The target is a bacterial DUF1653 domain-containing protein.

Target sequence: MKVKKGIYKHFKGHTYKVIGIGRHSESLEEFVVYINTEDENDIWLRPEKMFLENVTKDGETFPRFQFIKED

Starting antibody Fv, numbered sequentially along each chain: VH: QVQLQQSGAELVRPGTSVKISCKASGYTFKGYFMGWVKQRPGHGLEWIGDILPSKGITNYNEKFKGKATLTADTSSSTAYMQLSSLTSEDSAVYFCATLLGPSAYWGQGTTLTVSS VL: DIQMTQSSSSFSVSLGDRTTITCKASEDIRNLLAWFQQKPGNAPRLLISGASNLRTGVPSRFSGSGSGKDYTLSITSLQTEDVATYYCQQYYIVLVTFGGGTKLEIK

Computed backbone of the complex, before any changes:
Amino acid sequence: MKVKKGIYKHFKGHTYKVIGIGRHSESLEEFVVYINTEDENDIWLRPEKMFLENVTKDGETFPRFQFIKED
Amino acid sequence: QVQLQQSGAELVRPGTSVKISCKASGYTFKGYFMGWVKQRPGHGLEWIGDILPSKGITNYNEKFKGKATLTADTSSSTAYMQLSSLTSEDSAVYFCATLLGPSAYWGQGTTLTVSS
Amino acid sequence: DIQMTQSSSSFSVSLGDRTTITCKASEDIRNLLAWFQQKPGNAPRLLISGASNLRTGVPSRFSGSGSGKDYTLSITSLQTEDVATYYCQQYYIVLVTFGGGTKLEIK
């Protein structure tokens, strides 16, 4: 719900496409499903809370994933 | 250390186009967004748009769609902004700025004067 | 787009005073809010990121607070070198936006 489908920038500079929410078949925990835009086989899962969290490094705070645009 | 060096001041006539450059050093240019900002007296800072050099992904403030075109050359670590169909409203100081997080690093500014 | 509003365009303040500058976002920006200082003829200077994280080299009389949509920059013991225009910026999304600026003047 909070995470829009579309293209995101990861704080390390890579871009990812969020394609939806996946559910763990046993625990039912929900994960943001996202794909490296440079490698469609590089598929990632992350809990929504962790996807949305901020990173603080060297006194600067920035988003782990920053929304760019809808696909 | 991160440095952004912009091209020099421009004096141009209405109806023409101009291309401002921003050469970056001290970080991985192609992996991070570069933004552009317009500043006129009394108008504060206006974000024009940004570009991800490695992918050519651009985002424009709606106000500047059709006015500004953002490009980048990863081989020279240089971002460009072209402004078209210039009018006196385009006279301003223009900055490039990093998006390694907040806009932590800024170019020195390029003054554009559009004069008939 | 996310709009950023600074309700005061200018303040006249005395040296040594405390002042606050406010910034309101049109939506929750999850503390991804920066404050900038700009003096005439110069590029903006980053003071604070993440709403409250003071950048190295910025005097400790500057501080930031807030969350959600509402953010504040505080300057205690105002100095002559603090005369400037202050801008907030959201960087919650890649298309960043700025507040309209707040100019501090002496007296």
């Amino acid at each position: 719900m909070k995470v829009k489908k579309g293209i995101y920038k990861h704080f390390k500079g890579h871009t990812y496409k969020v394609i939806g929410i996946g559910r763990h078949s046993e625990s039912l925990e929900e994960f943001v499903v996202y794909i490296n835009t440079e490698d469609e086989n590089d598929i990632w899962l992350r809990p929504e809370k962790m996807f949305l969290e901020n990173v603080t490094k060297d006194g600067e705070t920035f988003p782990r994933f920053q929304f760019i645009k809808e696909d | 250390q991160v440095q952004l060096q912009q091209s020099g001041a421009e004096l141009v006539r209405p109806g023409t186009s101009v291309k401002i450059s921003c050469k970056a050093s001290g970080y991985t240019f192609k992996g991070y967004f570069m933004g552009w900002v317009k500043q006129r007296p009394g108008h504060g800072l206006e974000w024009i748009g940004d570009i991800l050099p490695s992918k050519g992904i651009t985002n424009y403030n709606e106000k500047f769609k059709g006015k500004a075109t953002l490009t980048a050359d990863t081989s020279s670590s240089t971002a460009y902004m072209q402004l078209s169909s210039l009018t006196s409203e385009d006279s301003a100081v223009y900055f490039c700025a990093t998006l390694l997080g907040p806009s932590a690093y800024w170019g020195q500014g390029t003054t554009l004067t559009v004069s008939s | 787009d996310i709009q950023m509003t600074q309700s005061s365009s200018s303040f006249s303040v005395s040296l040594g005073d405390r002042t606050t500058i406010t910034c309101k976002a049109s939506e929750d920006i999850r503390n991804l809010l920066a404050w900038f200082q700009q003096k005439p003829g110069n590029a903006p200077r980053l003071l604070i990121s993440g709403a409250s994280n003071l950048r190295t080299g910025v005097p400790s009389r500057f501080s930031g607070s807030g969350s959600g949509k509402d953010y504040t920059l505080s300057i205690t013991s105002l100095q002559t070198e603090d005369v400037a225009t202050y801008y907030c910026q959201q960087y919650y999304i890649v298309l960043v936006t700025f507040g309209g600026g707040t100019k501090l003047e002496i007296k």

All structures and changes in binding described here were computed, not measured.

## Design 1: VH 33 and VL 53

Changing VH Phe33 to Leu and VL Asn53 to Tyr was predicted to diminish binding sharply. In the starting design, the phenylalanine lay against the target's Lys9 and Ile68, and the asparagine hydrogen-bonded to its Thr61. No reliable complex emerged, and either edit could have been responsible.

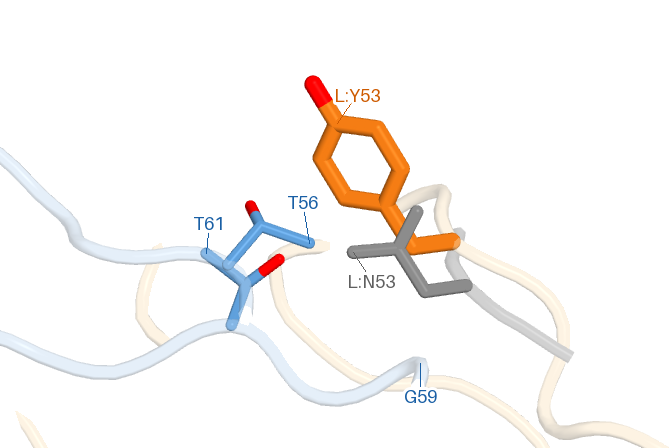
VL Asn53 to Tyr near target Thr56, Gly59 and Thr61, with the old side chain gray, the new one orange and target residues blue. In every panel, a dashed line is a polar contact in that particular model; the text counts only contacts that most of the models share.

## Design 2: VL 93

VL Ile93 to Leu, in CDR-L3, greatly diminished predicted binding. Isoleucine had touched the target's Phe67 while its backbone hydrogen-bonded to Gln66. Leucine gave no trustworthy pose. It branches farther from the backbone, so shape probably mattered more than hydrophobicity alone.

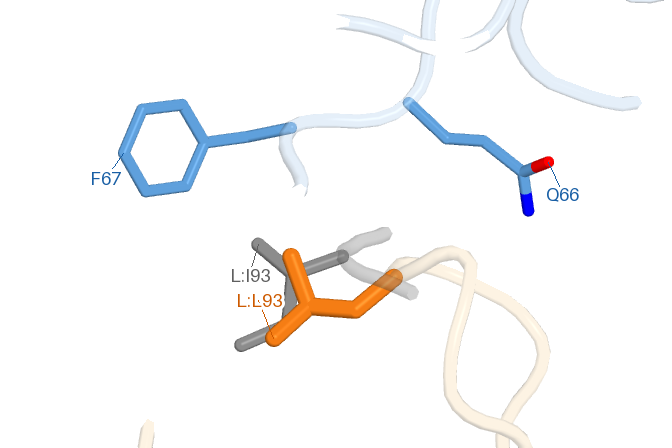
VL Ile93 to Leu beside target Gln66 and Phe67.

## Design 3: VH 33 and VL 93

Combining VH Phe33 to Leu with VL Ile93 to Leu was predicted to diminish binding severely. The complex could not be placed with confidence. Since the VL edit had done that alone, this revealed little about leucine at VH 33.

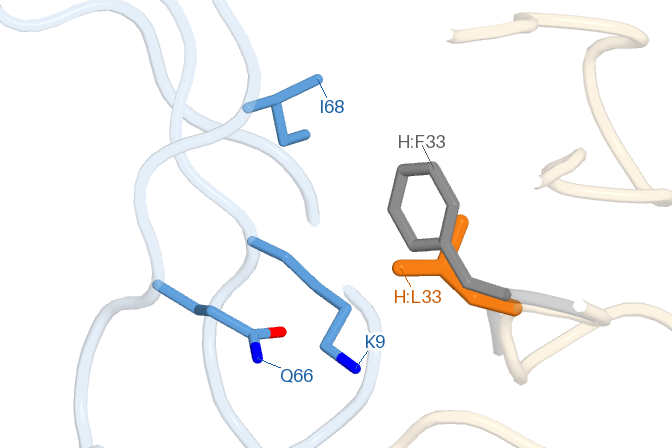
VH Phe33 to Leu, laid onto the earlier pose, near target Lys9, Gln66 and Ile68.

## Design 4: VL 32

Predicted binding fell steeply with VL Leu32 to Arg. This CDR-L1 leucine had nestled against the target's Asn54, Phe62 and Pro63. Arginine left the pose uncertain, plausibly because a long, charged side chain fitted that largely nonpolar patch poorly.

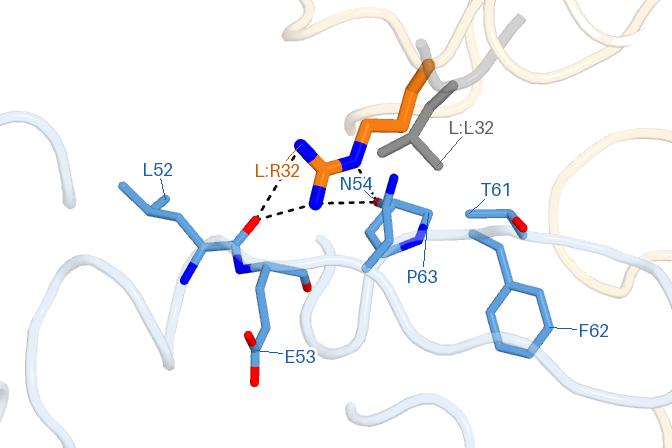
VL Leu32 to Arg near target Asn54, Phe62 and Pro63.

## Design 5: VH 100 and VL 49

VH Leu100 to Ser with VL Ser49 to Asn was predicted to boost binding, making this the best design so far. VH 100 only grazed the target's Phe62, before and after. The framework asparagine kept serine's hydrogen bonds to the backbone of target Gly59 and Thr61 and added packing against Glu60.

VL Arg30 also gained a hydrogen bond to the target's Leu52 backbone, while VL Arg55 lost its salt bridge to Glu60. Asparagine's longer reach may have helped, but both edits were carried forward without being separated.

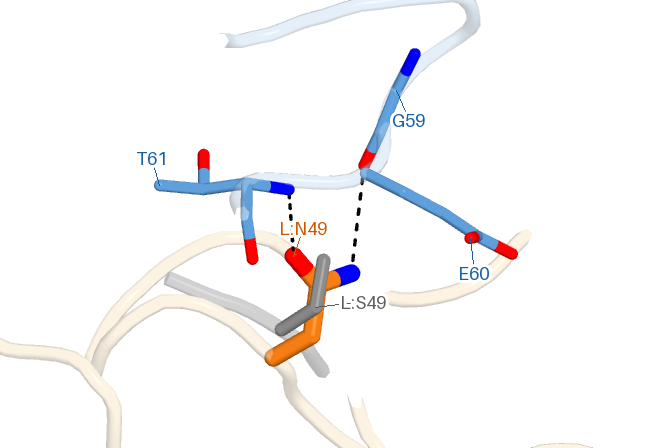
VL Ser49 to Asn beside target Gly59, Glu60 and Thr61.

## Design 6: VL 32

VL Leu32 to Met was predicted to diminish binding heavily. Leucine now touched the target's Thr61 as well as Asn54, Phe62 and Pro63, whereas methionine yielded no dependable pose. Being nonpolar was apparently not enough, and leucine's compact shape seemed to matter.

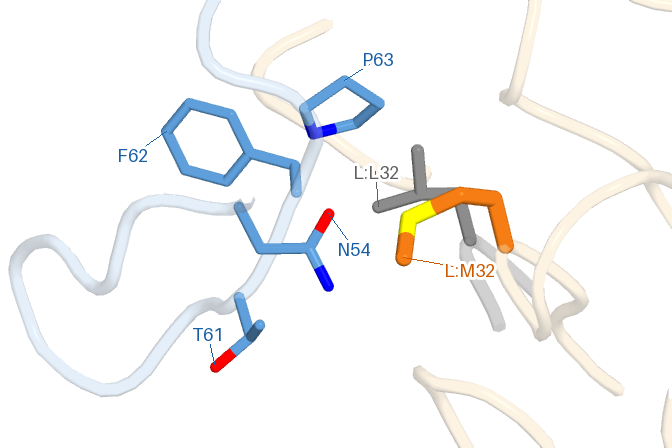
VL Leu32 to Met among target Asn54, Thr61, Phe62 and Pro63.

## Design 7: VH 33

With VH Phe33 to Met, predicted binding diminished. Methionine still met the target's Lys9 and Ile68, though VL Arg30 lost its bond to the Leu52 backbone. A flat, rigid ring may have supported those two side chains better than a flexible chain could.

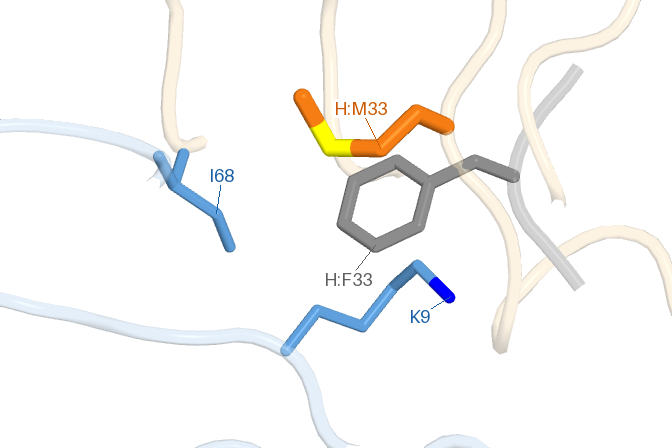
VH Phe33 to Met against target Lys9 and Ile68.

## Design 8: VL 49 and VL 94

Together, VL Asn49 to Trp and VL Val94 to Leu were predicted to diminish binding greatly. Asparagine had bonded to the backbone of target Gly59 and Thr61. Valine had touched target Gln66 and Ile68 and paired backbone to backbone with Phe67. No credible pose remained, and either larger side chain might have crowded its site.

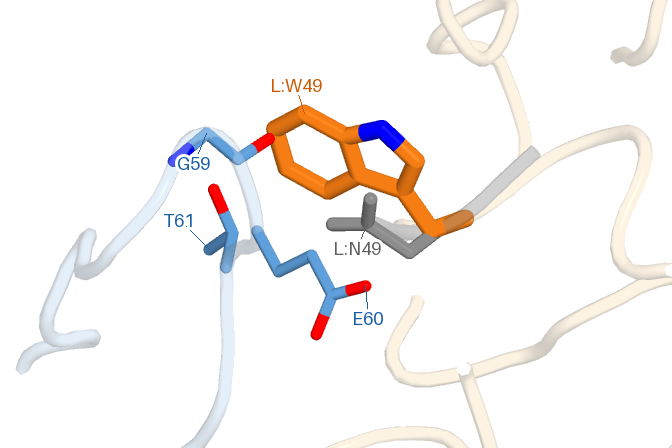
VL Asn49 to Trp near target Gly59, Glu60 and Thr61.

## Design 9: VL 30 and VL 49

A large drop in predicted binding followed VL Arg30 to Lys and VL Asn49 to Ser. Lysine kept the backbone hydrogen bond to the target's Asn54 but lost arginine's bond to the Leu52 backbone. Serine held target Thr61 but let go of Gly59 and Glu60. VL Arg55 regained its Glu60 salt bridge, which apparently could not offset those losses.

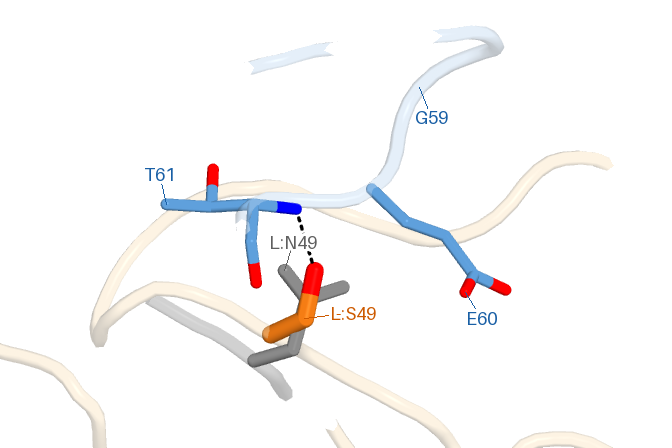
VL Asn49 to Ser beside target Gly59, Glu60 and Thr61.

## Design 10: VH 33

VH Phe33 to Arg was predicted to diminish binding markedly. The ring's packing against target Lys9 and Ile68 gave way to an unreliable pose. Arginine probably suited neither neighbor, one being positively charged and the other hydrophobic.

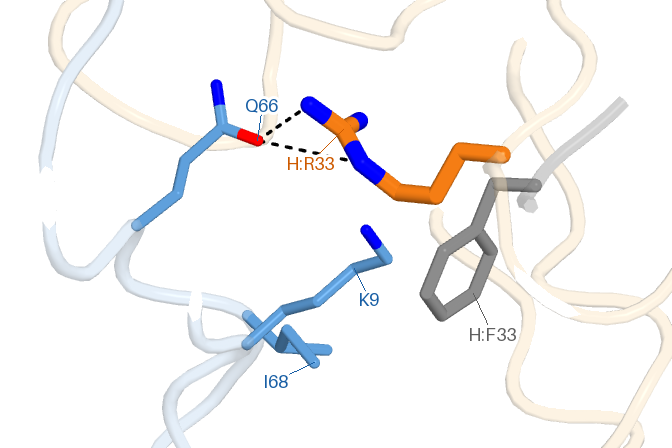
VH Phe33 to Arg near target Lys9, Gln66 and Ile68.

## Design 11: VL 30 and VL 32

Pairing VL Arg30 to Leu with VL Leu32 to Ile sharply diminished predicted binding. The new leucine touched the target's Leu52, but its side chain could not hydrogen-bond there, and isoleucine lost contact with target Thr61. VH Asp50 gained a salt bridge to target Lys9, while VH Lys55 lost one to Glu38. Either edit may have loosened the fit.

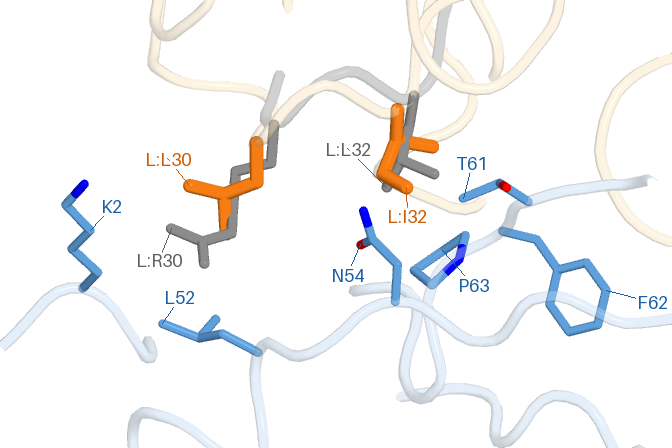
VL Arg30 to Leu and VL Leu32 to Ile near target Leu52, Asn54, Thr61, Phe62 and Pro63.

## Design 12: VL 92

VL Tyr92 to Leu was predicted to boost binding and gave the best design so far. Tyrosine had only brushed the target's Gln66 and Phe67, and leucine did likewise, also skimming Pro63. These light contacts hardly explained the gain. VL Arg30 formed an extra hydrogen bond to target Asn54, however, so removing the ring may have helped indirectly.

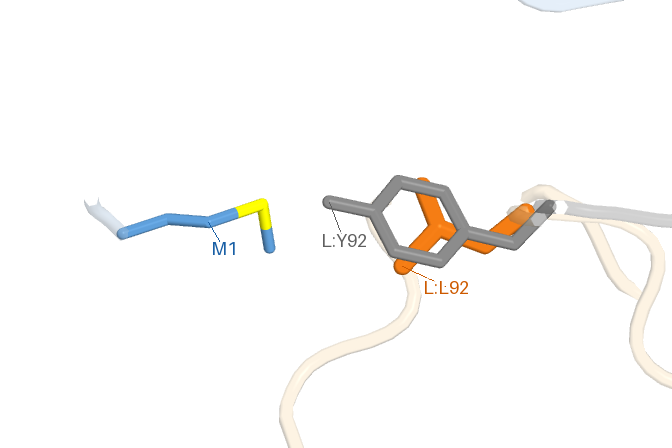
VL Tyr92 to Leu, shown with target Met1.

## Design 13: VH 32 and VL 93

VH Tyr32 to Phe with VL Ile93 to Val left predicted binding about the same, and neither was kept. Neither aromatic residue made lasting contact with the target. Valine preserved the packing on target Phe67 and restored a backbone bond to Gln66. Unlike leucine, valine and isoleucine both branch at the beta carbon, which this position seemed to prefer.

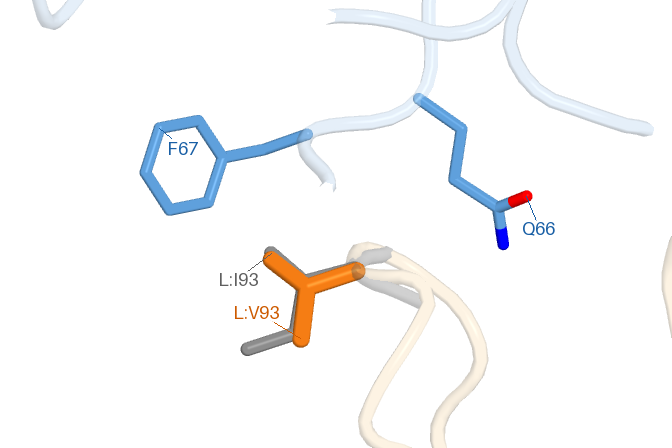
VL Ile93 to Val beside target Gln66 and Phe67.

## Design 14: VH 100 and VH 101

Predicted binding was essentially unchanged by VH Ser100 to Asp and VH Gly101 to Ile in CDR-H3. Where the old residues had scarcely reached the target, aspartate formed a salt bridge with its Lys9 and isoleucine leaned on Phe62. But VH Phe33 left target Ile68, and VH Lys55 left Thr15. Gains and losses may have canceled, and the edits were dropped.

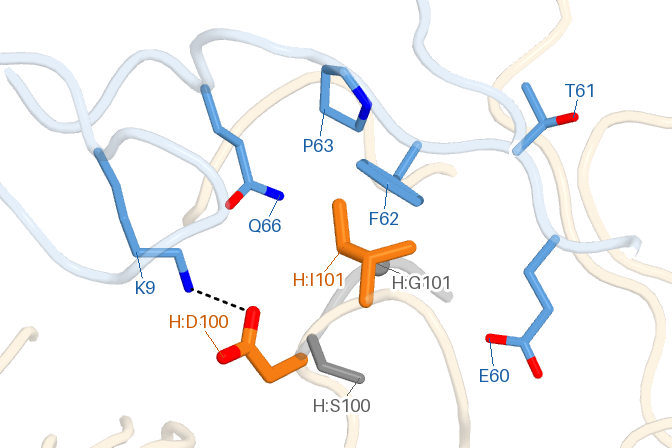
VH Ser100 to Asp and VH Gly101 to Ile near target Lys9, Glu60 and Phe62.

## Design 15: VH 58 and VL 50

VH Thr58 to Val plus VL Gly50 to Ala was predicted to diminish binding substantially. Valine lost threonine's faint contact with the target's Lys69, while alanine pressed on Thr61, which glycine had only skimmed. Despite new contacts elsewhere, VH Phe33 lost target Ile68 and VL Arg30 lost its backbone bond to Asn54. The added methyl may have nudged the target aside, though it was not tested alone.

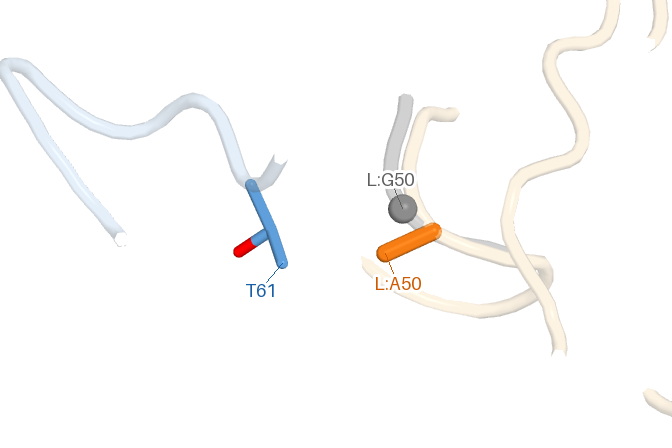
VL Gly50 to Ala against target Thr61.

## Design 16: VH 101 and VL 30

With VH Gly101 to Ala and VL Arg30 to Pro, predicted binding fell far. Alanine touched the target's Pro63, but proline kept only arginine's contact with Met1, losing every bond to Leu52 and Asn54. The pose shifted, and the salt bridge from VH Lys55 to target Glu38 broke. Proline cannot donate hydrogen bonds, making it the likelier cause.

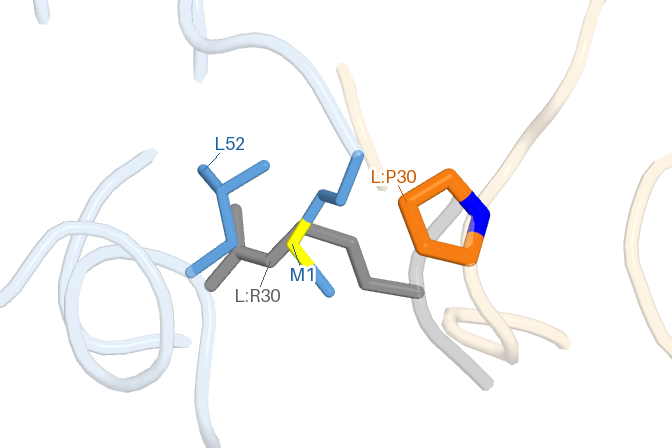
VL Arg30 to Pro near target Met1 and Leu52, with the old binder laid onto the new pose.

## Design 17: VH 32 and VH 58

VH Tyr32 to Asp and VH Thr58 to Glu were predicted to boost binding, and both joined the best design so far. Aspartate made a salt bridge to the target's Lys9 from a previously idle position. Glutamate, like threonine, stayed at the fringe of target Lys69. Both acids suited the nearby lysines, though their contributions were not separated.

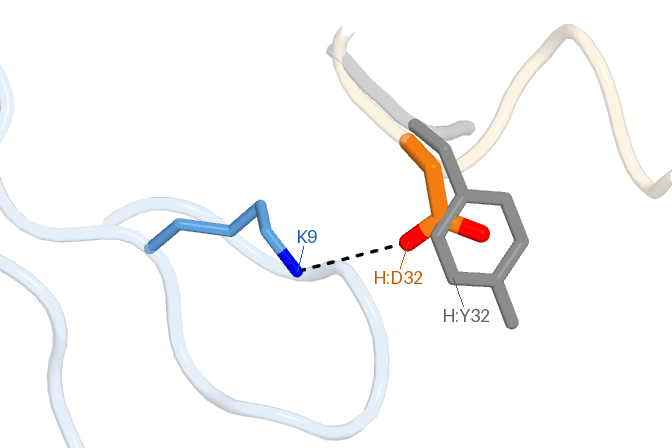
VH Tyr32 to Asp beside target Lys9.

## Design 18: VL 28 and VL 92

VL Asp28 to Met with VL Leu92 to Ser was predicted to diminish binding strongly. Methionine lost aspartate's slight touch on the target's Met1, while serine kept leucine's glancing contacts. VL Arg30 lost its extra bond to target Asn54, and VH Lys55 its packing on Glu38. The edited residues' own contacts did not explain so large a drop.

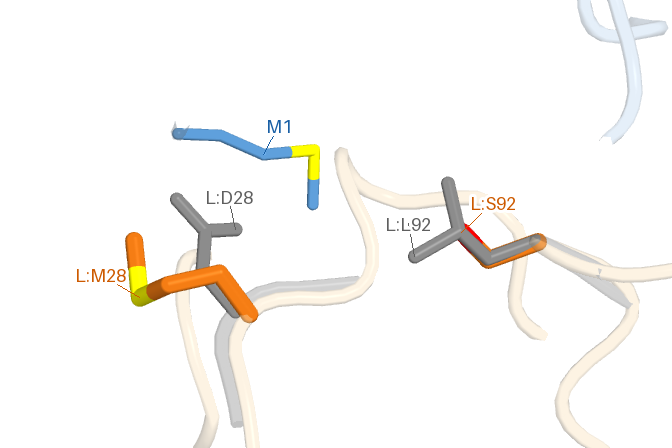
VL Asp28 to Met and VL Leu92 to Ser, shown with target Met1.

## What the target wants

Design 17 was the best overall, with a confidently modeled interface and far stronger predicted binding than the start. It carried VH Tyr32 to Asp, Thr58 to Glu and Leu100 to Ser, plus VL Ser49 to Asn and Tyr92 to Leu.

Final sequence: VH: QVQLQQSGAELVRPGTSVKISCKASGYTFKGDFMGWVKQRPGHGLEWIGDILPSKGIENYNEKFKGKATLTADTSSSTAYMQLSSLTSEDSAVYFCATLSGPSAYWGQGTTLTVSS VL: DIQMTQSSSSFSVSLGDRTTITCKASEDIRNLLAWFQQKPGNAPRLLINGASNLRTGVPSRFSGSGSGKDYTLSITSLQTEDVATYYCQQYLIVLVTFGGGTKLEIK

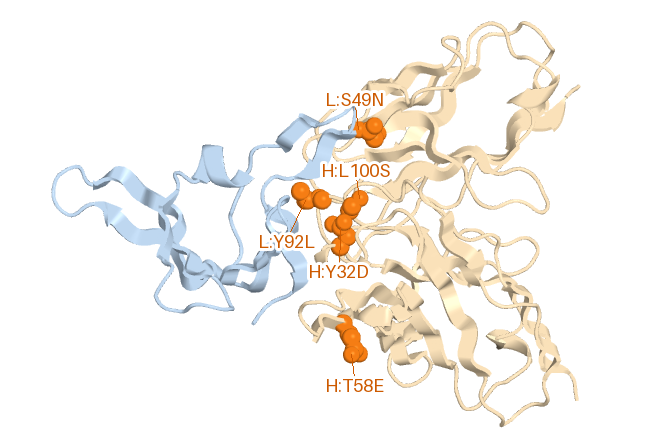
The final complex, with the target pale blue, the binder pale orange and side chains that differ from the start as orange spheres.

The predictions favor a close fit along the target's Gly59 to Ile68 stretch: leucine at VL 32 against Phe62 and Pro63, a beta-branched residue at VL 93 against Phe67, and asparagine at VL 49 bonding to the backbone. VL Tyr91 and Val94 also held this stretch, while leucine was preferred at the peripheral VL 92.

On either side, they favor arginine at VL 30, hydrogen-bonding to target Leu52 and Asn54, and phenylalanine at VH 33, covering Lys9 and Ile68. Complementary charges completed the interface, with VH Asp32 facing target Lys9, VH Lys55 facing Glu38 and VL Arg55 facing Glu60.

They argue against arginine or methionine at VL 32 and VH 33, leucine at VL 93, and probably added bulk at VL 50. New contacts, even salt bridges, brought no predicted gain when VH Phe33 or VL Arg30 lost part of its hold.